# Side-chain substitutions in a minibinder against a DNA alkylation repair enzyme

The target was a DNA alkylation repair enzyme from Mycoplasmopsis fermentans, or possibly one domain of it. Its largely helical binding site presented an aliphatic patch beside a group of aromatic side chains.

Target sequence: MRIYVKPLSLFVWGNILHGLFIKEINDYKKQIKYLVEYAKKLDNWAIVDIFEFKLKDKNKKDFLSHIKDWLRDNNSYTNRFAIVMLKKYYLKDDSKLSYLDLIMNTANNNDYYVEMVQAWYLSIAYKSFKSKVLKILNNWNYSINVLNKTIQKIKELSKTTKEEKEQLDKLKK

Starting 70-residue binder: SAEYKAALDRILDILDQAGKKTTDPYQKRKAADLMRLTRRVKAANLTPEQERLVLAFIRKATGFVLAGIP

The predicted pose of the binder on its target:
Amino acid sequence: MRIYVKPLSLFVWGNILHGLFIKEINDYKKQIKYLVEYAKKLDNWAIVDIFEFKLKDKNKKDFLSHIKDWLRDNNSYTNRFAIVMLKKYYLKDDSKLSYLDLIMNTANNNDYYVEMVQAWYLSIAYKSFKSKVLKILNNWNYSINVLNKTIQKIKELSKTTKEEKEQLDKLKK
Amino acid sequence: SAEYKAALDRILDILDQAGKKTTDPYQKRKAADLMRLTRRVKAANLTPEQERLVLAFIRKATGFVLAGIP
């Protein structure tokens, strides 16, 4: 494992090879130390959106604490990364959408890539928790820009019916 | 390697055309940002194994742009 560490130190922050190295670290305690430094230096949507690793249930509490720090970070790509991690690892069984308020109140919630990932999160949540998401959209109290982008992304889902699209259009502001 | 740089040049052409084709400002910006990343890694001195890994990553990201995925 030592060989690629030195070449990786020669690349600009947030580079592809650094993320590929981190995801293969087996020891979570070591992995998270590298990942925390890496997440602060992210600068590209592709690196943010593609990153994944094996997150064991026993580490979810600790990882969530870092996600909360990243939601408060001054780097908008770091905020986006936190939301992608919540979508990948904490959404599947979360019918209450327990993290929605944290997601919507992230530090750079007026940034274009942050707004689009907030909309993306809700559009994926709609696929599993349609009734919950519709209630939230009907009683919306976050950014109007994110509301309209969320509605557009839901309308683009292949299973969204004509009747659903008409109802969603009534919610645009 | 010359094969690696040629593959990245073809990807840059694909991304340029995808950015011109779409009317969605978000997708245009994603294509442009991925082109910038692709140029950075093309300029890097990489081993053959590193080139293979980077090229696979860039191809995956290009697929997201072409599919219009987030």

In the starting model, the binder's second helix lay against target Trp45, Tyr112 and Tyr113, while its third covered target Ile16, Leu17 and Ile50. All structures and binding effects described here were computed, and none was observed experimentally. Each design was made from the best design so far and compared with it.

## P25Y and Q50L

Combining P25Y and Q50L was predicted to be neutral. In the binder's second helix, Tyr25 rested on target Tyr112, which proline had only grazed. In the third, Leu50 lay against target Leu17, as glutamine had, while binder Val54 lost contact with target Ile16. The added hydrophobic surface brought no net advantage, and neither substitution was kept.

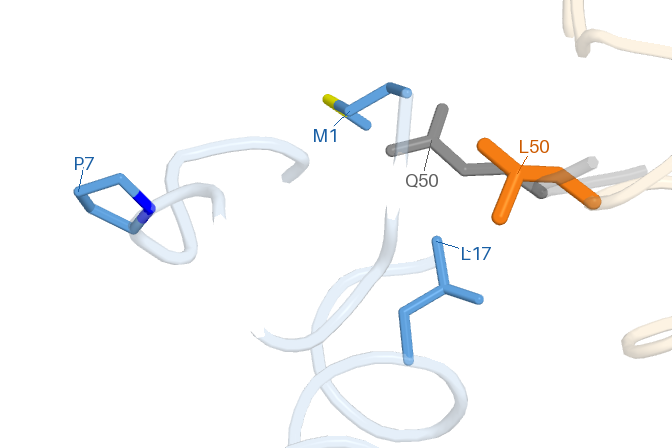
Q50L near target Met1, Pro7 and Leu17, with the old side chain in gray, the new one in orange and target residues in blue, as in all close-ups. These views use one predicted model apiece and draw its polar contacts as dashes; the description keeps to bonds found in a majority of the models.

## Y26T and L34A

Together, Y26T and L34A were predicted to weaken binding greatly. Binder Tyr26 had hydrogen-bonded to target Arg80 and packed against target Tyr112, Tyr113 and Met116, while binder Leu34 had rested on target Trp45. With both second-helix side chains shortened, the binder could not be placed reliably. Lost packing was a likely cause, although the effects could not be separated.

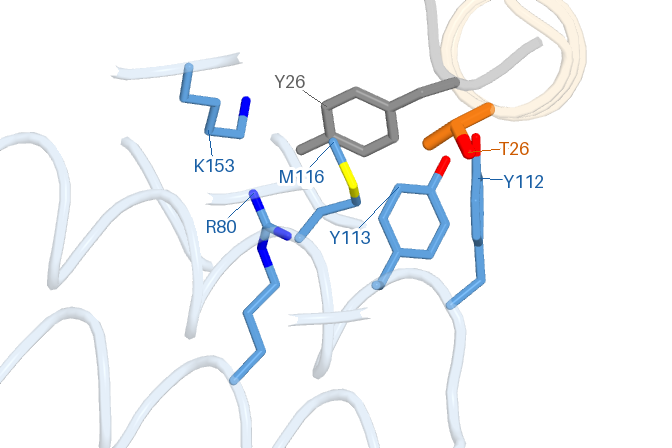
Y26T superimposed on the earlier design's pose, with target Arg80, Tyr112, Tyr113, Met116 and Lys153.

## Q50E

Q50E left the modelled interface about as good as before. Binder Glu50 met target Leu17 just as the similarly shaped glutamine had. Since leucine had also been accommodated, this position appeared tolerant of both charge and hydrophobicity. The starting sequence remained the best design so far.

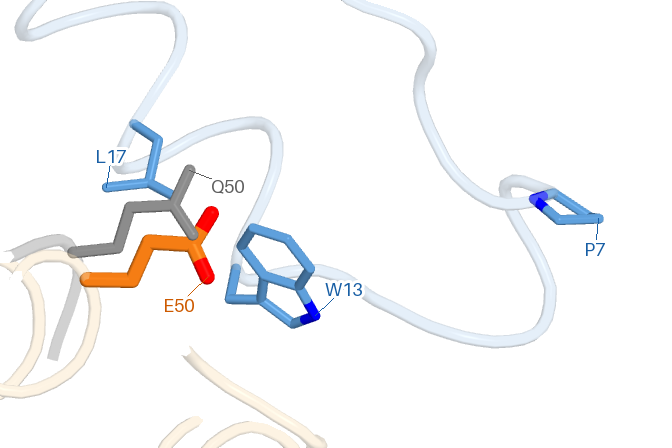
Q50E with target Pro7, Trp13 and Leu17.

## F57N

The modelled interface deteriorated with F57N. From the third helix, binder Phe57 had spanned target Ile16, Ala46, Ile47 and Ile50, whereas asparagine reached only Ile16 and Ile50. A small polar amide was probably a poor replacement for a broad ring on this nonpolar surface.

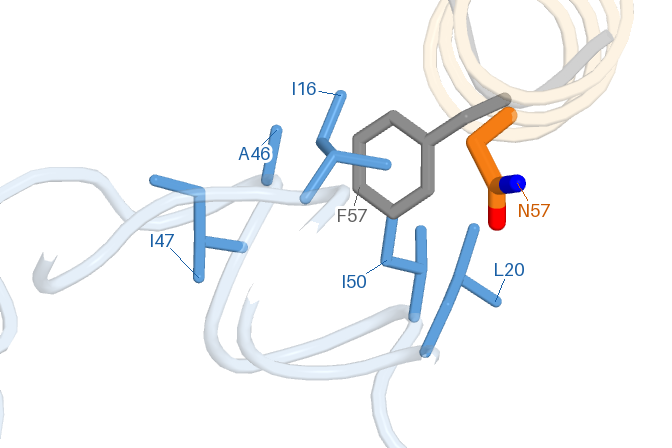
F57N with target Ile16, Leu20, Ala46, Ile47 and Ile50.

## I58L

I58L was predicted to make little difference to binding and was not adopted. Binder Ile58, in the third helix, had only brushed target Ile16, and leucine made no persistent contact. Exchanging these isomers at the margin of the interface apparently put little at stake.

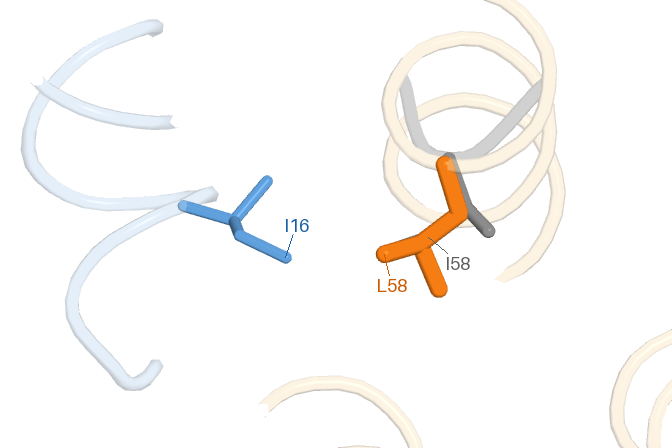
I58L beside target Ile16.

## L34R

L34R was predicted to be strongly deleterious. Binder Leu34 had packed against the indole of target Trp45, and with arginine in its place no dependable binding arrangement emerged. This single substitution suggested that a long, charged side chain was ill suited to the space beside the ring.

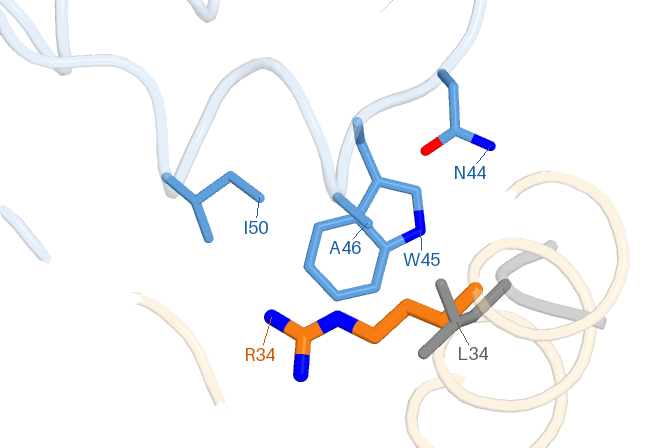
L34R with target Asn44, Trp45, Ala46 and Ile50.

## L37R

With L37R, predicted binding weakened sharply. Binder Leu37, one turn further along the second helix, had contacted target Ile16, but the arginine design had no reliable pose. Bringing a charged group onto the aliphatic patch plausibly cost both hydration and close packing.

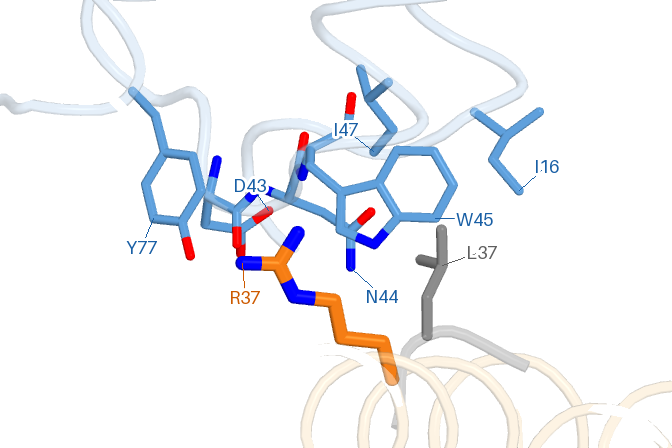
L37R overlaid on the earlier design's pose, with target Ile16, Asp43, Asn44, Trp45, Ile47 and Tyr77.

## D33W and F57I

The pairing of D33W and F57I was predicted to weaken binding severely. The model could not settle on a placement, so no new contacts could be assigned. Tryptophan removed the second-helix carboxylate that had hydrogen-bonded to target Tyr113, and isoleucine removed the ring covering the aliphatic patch. Either change, or both, could have been responsible.

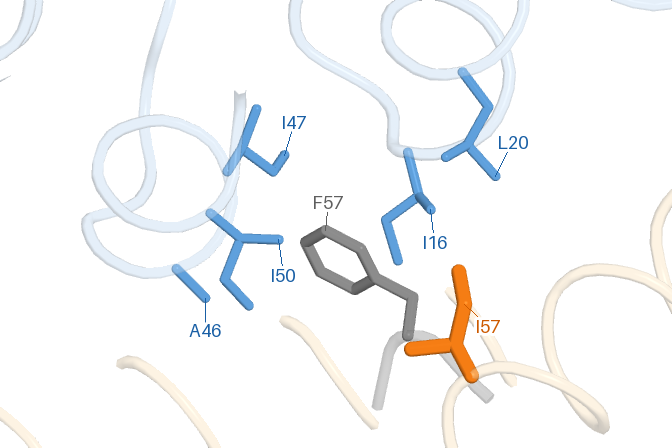
F57I superimposed on the earlier design's pose, with target Ile16, Leu20, Ala46, Ile47 and Ile50.

## L37A and P70L

L37A with P70L caused a large deterioration in the modelled interface. Binder Ala37 scarcely reached target Val12 and Ile16, giving up the packing of leucine on Ile16. At the binder's C-terminus, Leu70 still rested on target Trp120, as proline had. The contacts pointed towards position 37, but neither substitution was tested alone.

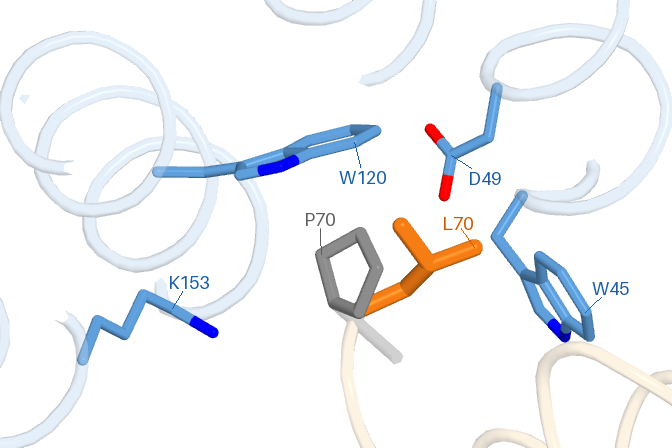
P70L with target Trp45, Asp49, Trp120 and Lys153.

## D33E

D33E was predicted to strengthen binding. Binder Asp33 had hydrogen-bonded to target Tyr113. Glutamate preserved that bond, added hydrogen bonds to target Tyr77 and the backbone of target Trp45, and packed against target Asn44, Trp45 and Tyr113. The extra methylene probably carried the carboxylate within reach of donors that aspartate could not engage.

Elsewhere, binder Pro70 gained a backbone hydrogen bond to target Arg80 and contact with target Lys153. Both had also appeared in neutral designs, so they were less likely to explain the gain. D33E was carried forward in the new best design so far.

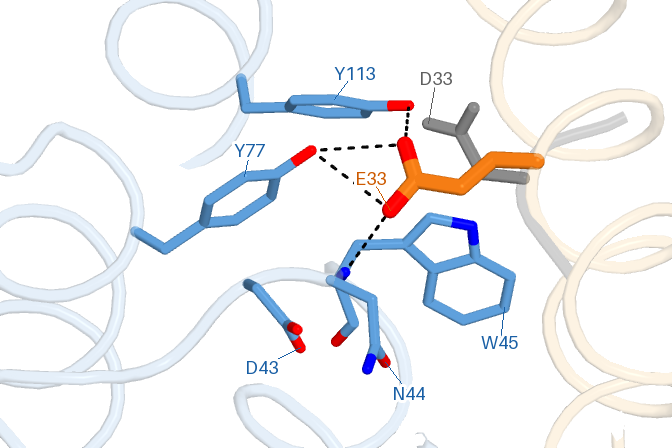
D33E with target Asp43, Asn44, Trp45, Tyr77 and Tyr113.

## L46Y and F64R

Introducing L46Y and F64R together was predicted to be beneficial. In the loop between the binder's second and third helices, Leu46 had packed on target Trp13. Tyrosine instead hydrogen-bonded to that residue's backbone and lay against target Leu17, making use of both its polar and nonpolar character.

In the third helix, binder Arg64 retained the contacts of phenylalanine with target Trp45 and Ile50, presumably through its aliphatic stem. It lost the contact with target Asp49 and showed no salt bridge to it. The benefit could not be assigned to either substitution, and both joined D33E in the best design so far.

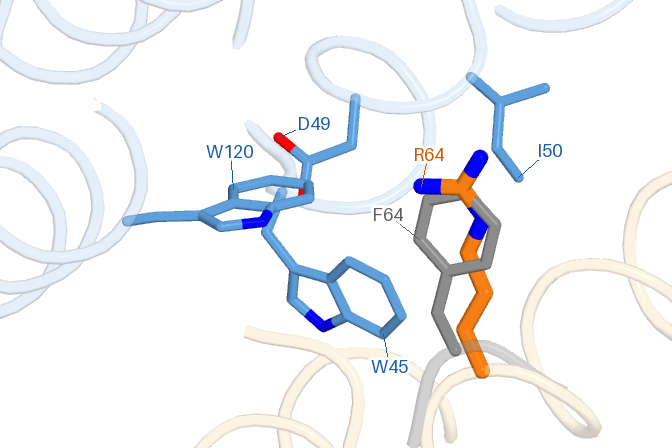
F64R with target Trp45, Asp49, Ile50 and Trp120.

## Y26Q and R29S

Y26Q combined with R29S was predicted to weaken binding. Binder Gln26 kept a backbone hydrogen bond to target Tyr112 and contact with target Met116, but exchanged the hydrogen bond to target Arg80 for one to Lys153. Binder Ser29 formed hydrogen bonds to target Tyr113. Neither reproduced the packing of Tyr26 and Arg29 against target Tyr112 and Tyr113, suggesting that the new polar contacts did not compensate for uncovering those rings.

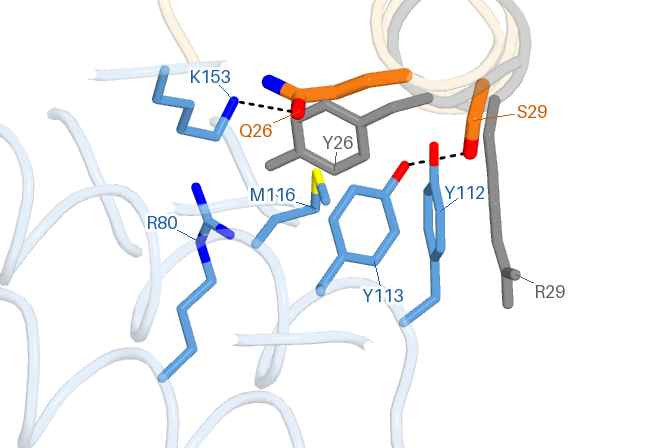
Y26Q and R29S with target Arg80, Tyr112, Tyr113, Met116 and Lys153.

## V54Y and P70L

The design carrying V54Y and P70L had a poorer modelled interface. In the third helix, binder Tyr54 kept the contacts of valine with target Ile16 and Leu17, and added packing and a hydrogen bond to the backbone at target Trp13. However, binder Tyr46 lost contact with target Leu17.

Binder Leu70 retained none of the contacts of proline with target Arg80, Trp120 and Lys153, and binder Ile69 also left Trp120. Competition between the binder's tyrosines or release of its tail might have outweighed the gains.

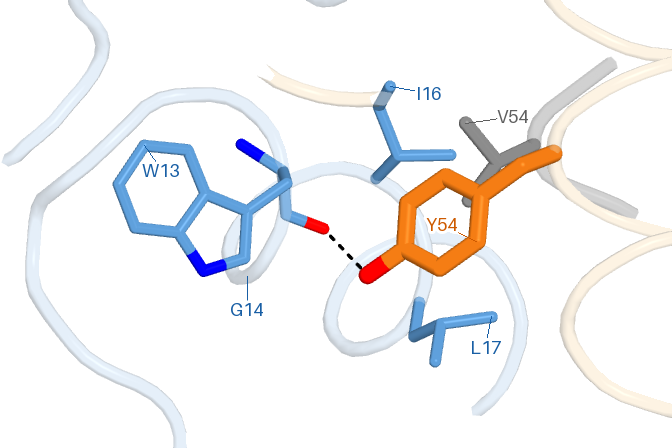
V54Y with target Trp13, Gly14, Ile16 and Leu17.

## E33H

E33H was predicted to be highly deleterious. Binder His33 still touched target Trp45, but lost the hydrogen bonds of glutamate to target Tyr77, Tyr113 and the Trp45 backbone. A shorter, more rigid imidazole presumably could not bridge these donors. The result supported a specific role for the carboxylate.

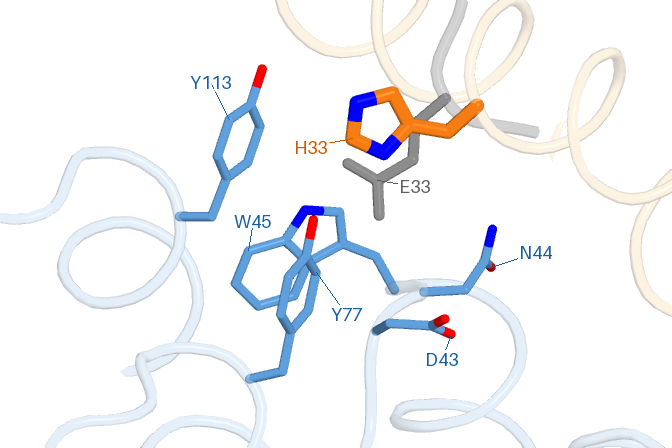
E33H with target Asp43, Asn44, Trp45, Tyr77 and Tyr113.

## F57M

The modelled interface deteriorated markedly with F57M. Binder Met57 contacted target Ile16 and Ile50 but no longer reached target Ala46 or Ile47. The binder shifted, and its Arg64 lost contact with target Trp45 and Ile50. Since both methionine and asparagine fell short, the breadth and shape of the phenyl ring probably mattered beyond hydrophobicity alone.

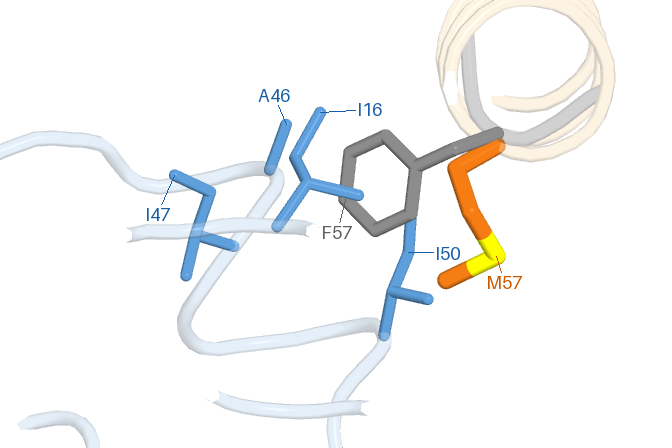
F57M with target Ile16, Ala46, Ile47 and Ile50.

## K30R and Y46L

Making K30R and Y46L together was predicted to weaken binding. In the second helix, binder Arg30 retained the packing and backbone hydrogen bond of lysine to target Trp45, without its close approach to the like-charged target Arg80. Binder Leu46 returned to packing on target Trp13, giving up the hydrogen bond and the contact with target Leu17. A salt bridge between binder Arg40 and target Asp43 also disappeared. This was consistent with a contribution from Tyr46, although the reversion was not isolated.

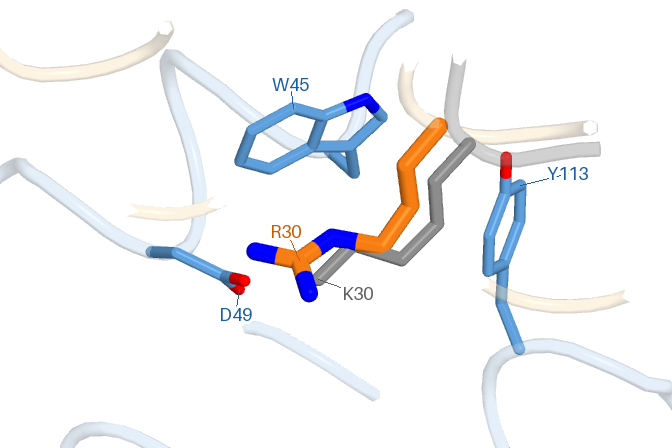
K30R with target Trp45, Asp49 and Tyr113.

## The final design and the preferences of the site

The best design overall carried D33E, L46Y and F64R. Its interface was modelled with confidence, and it was predicted to bind far better than the starting design.

Final sequence: SAEYKAALDRILDILDQAGKKTTDPYQKRKAAELMRLTRRVKAANYTPEQERLVLAFIRKATGRVLAGIP

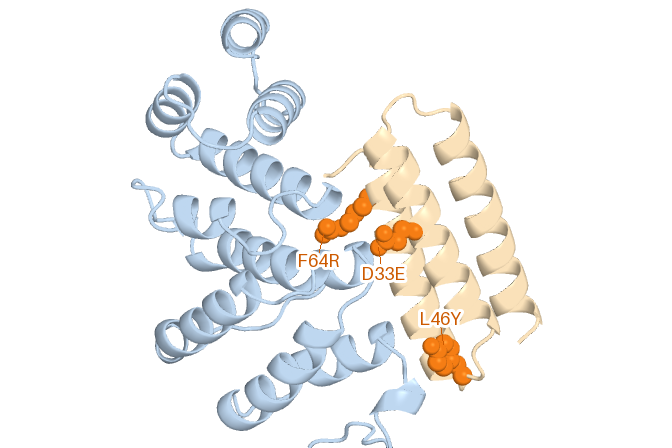
The final complex, with the target in pale blue, the binder in pale orange and side chains differing from the start as orange spheres.

The predictions favored a hydrophobic core in which binder Phe57 covered target Ile16, Ala46, Ile47 and Ile50, binder Leu34 met target Trp45, and binder Leu37 met target Ile16 and Ile47. Beside it, they favored glutamate at binder position 33, long enough to link target Tyr77, Tyr113 and the Trp45 backbone.

Evidence from paired substitutions was less direct. It favored large side chains at binder positions 26 and 29 over target Tyr112 and Tyr113, the combination of binder Tyr46 and Arg64, and retention of binder Pro70 near target Trp120. Binder positions 50 and 58 tolerated the changes tested.

The models argued against arginine at binder positions 34 and 37, histidine at 33, smaller or more flexible replacements for Phe57, and trading away aromatic packing for new hydrogen bonds.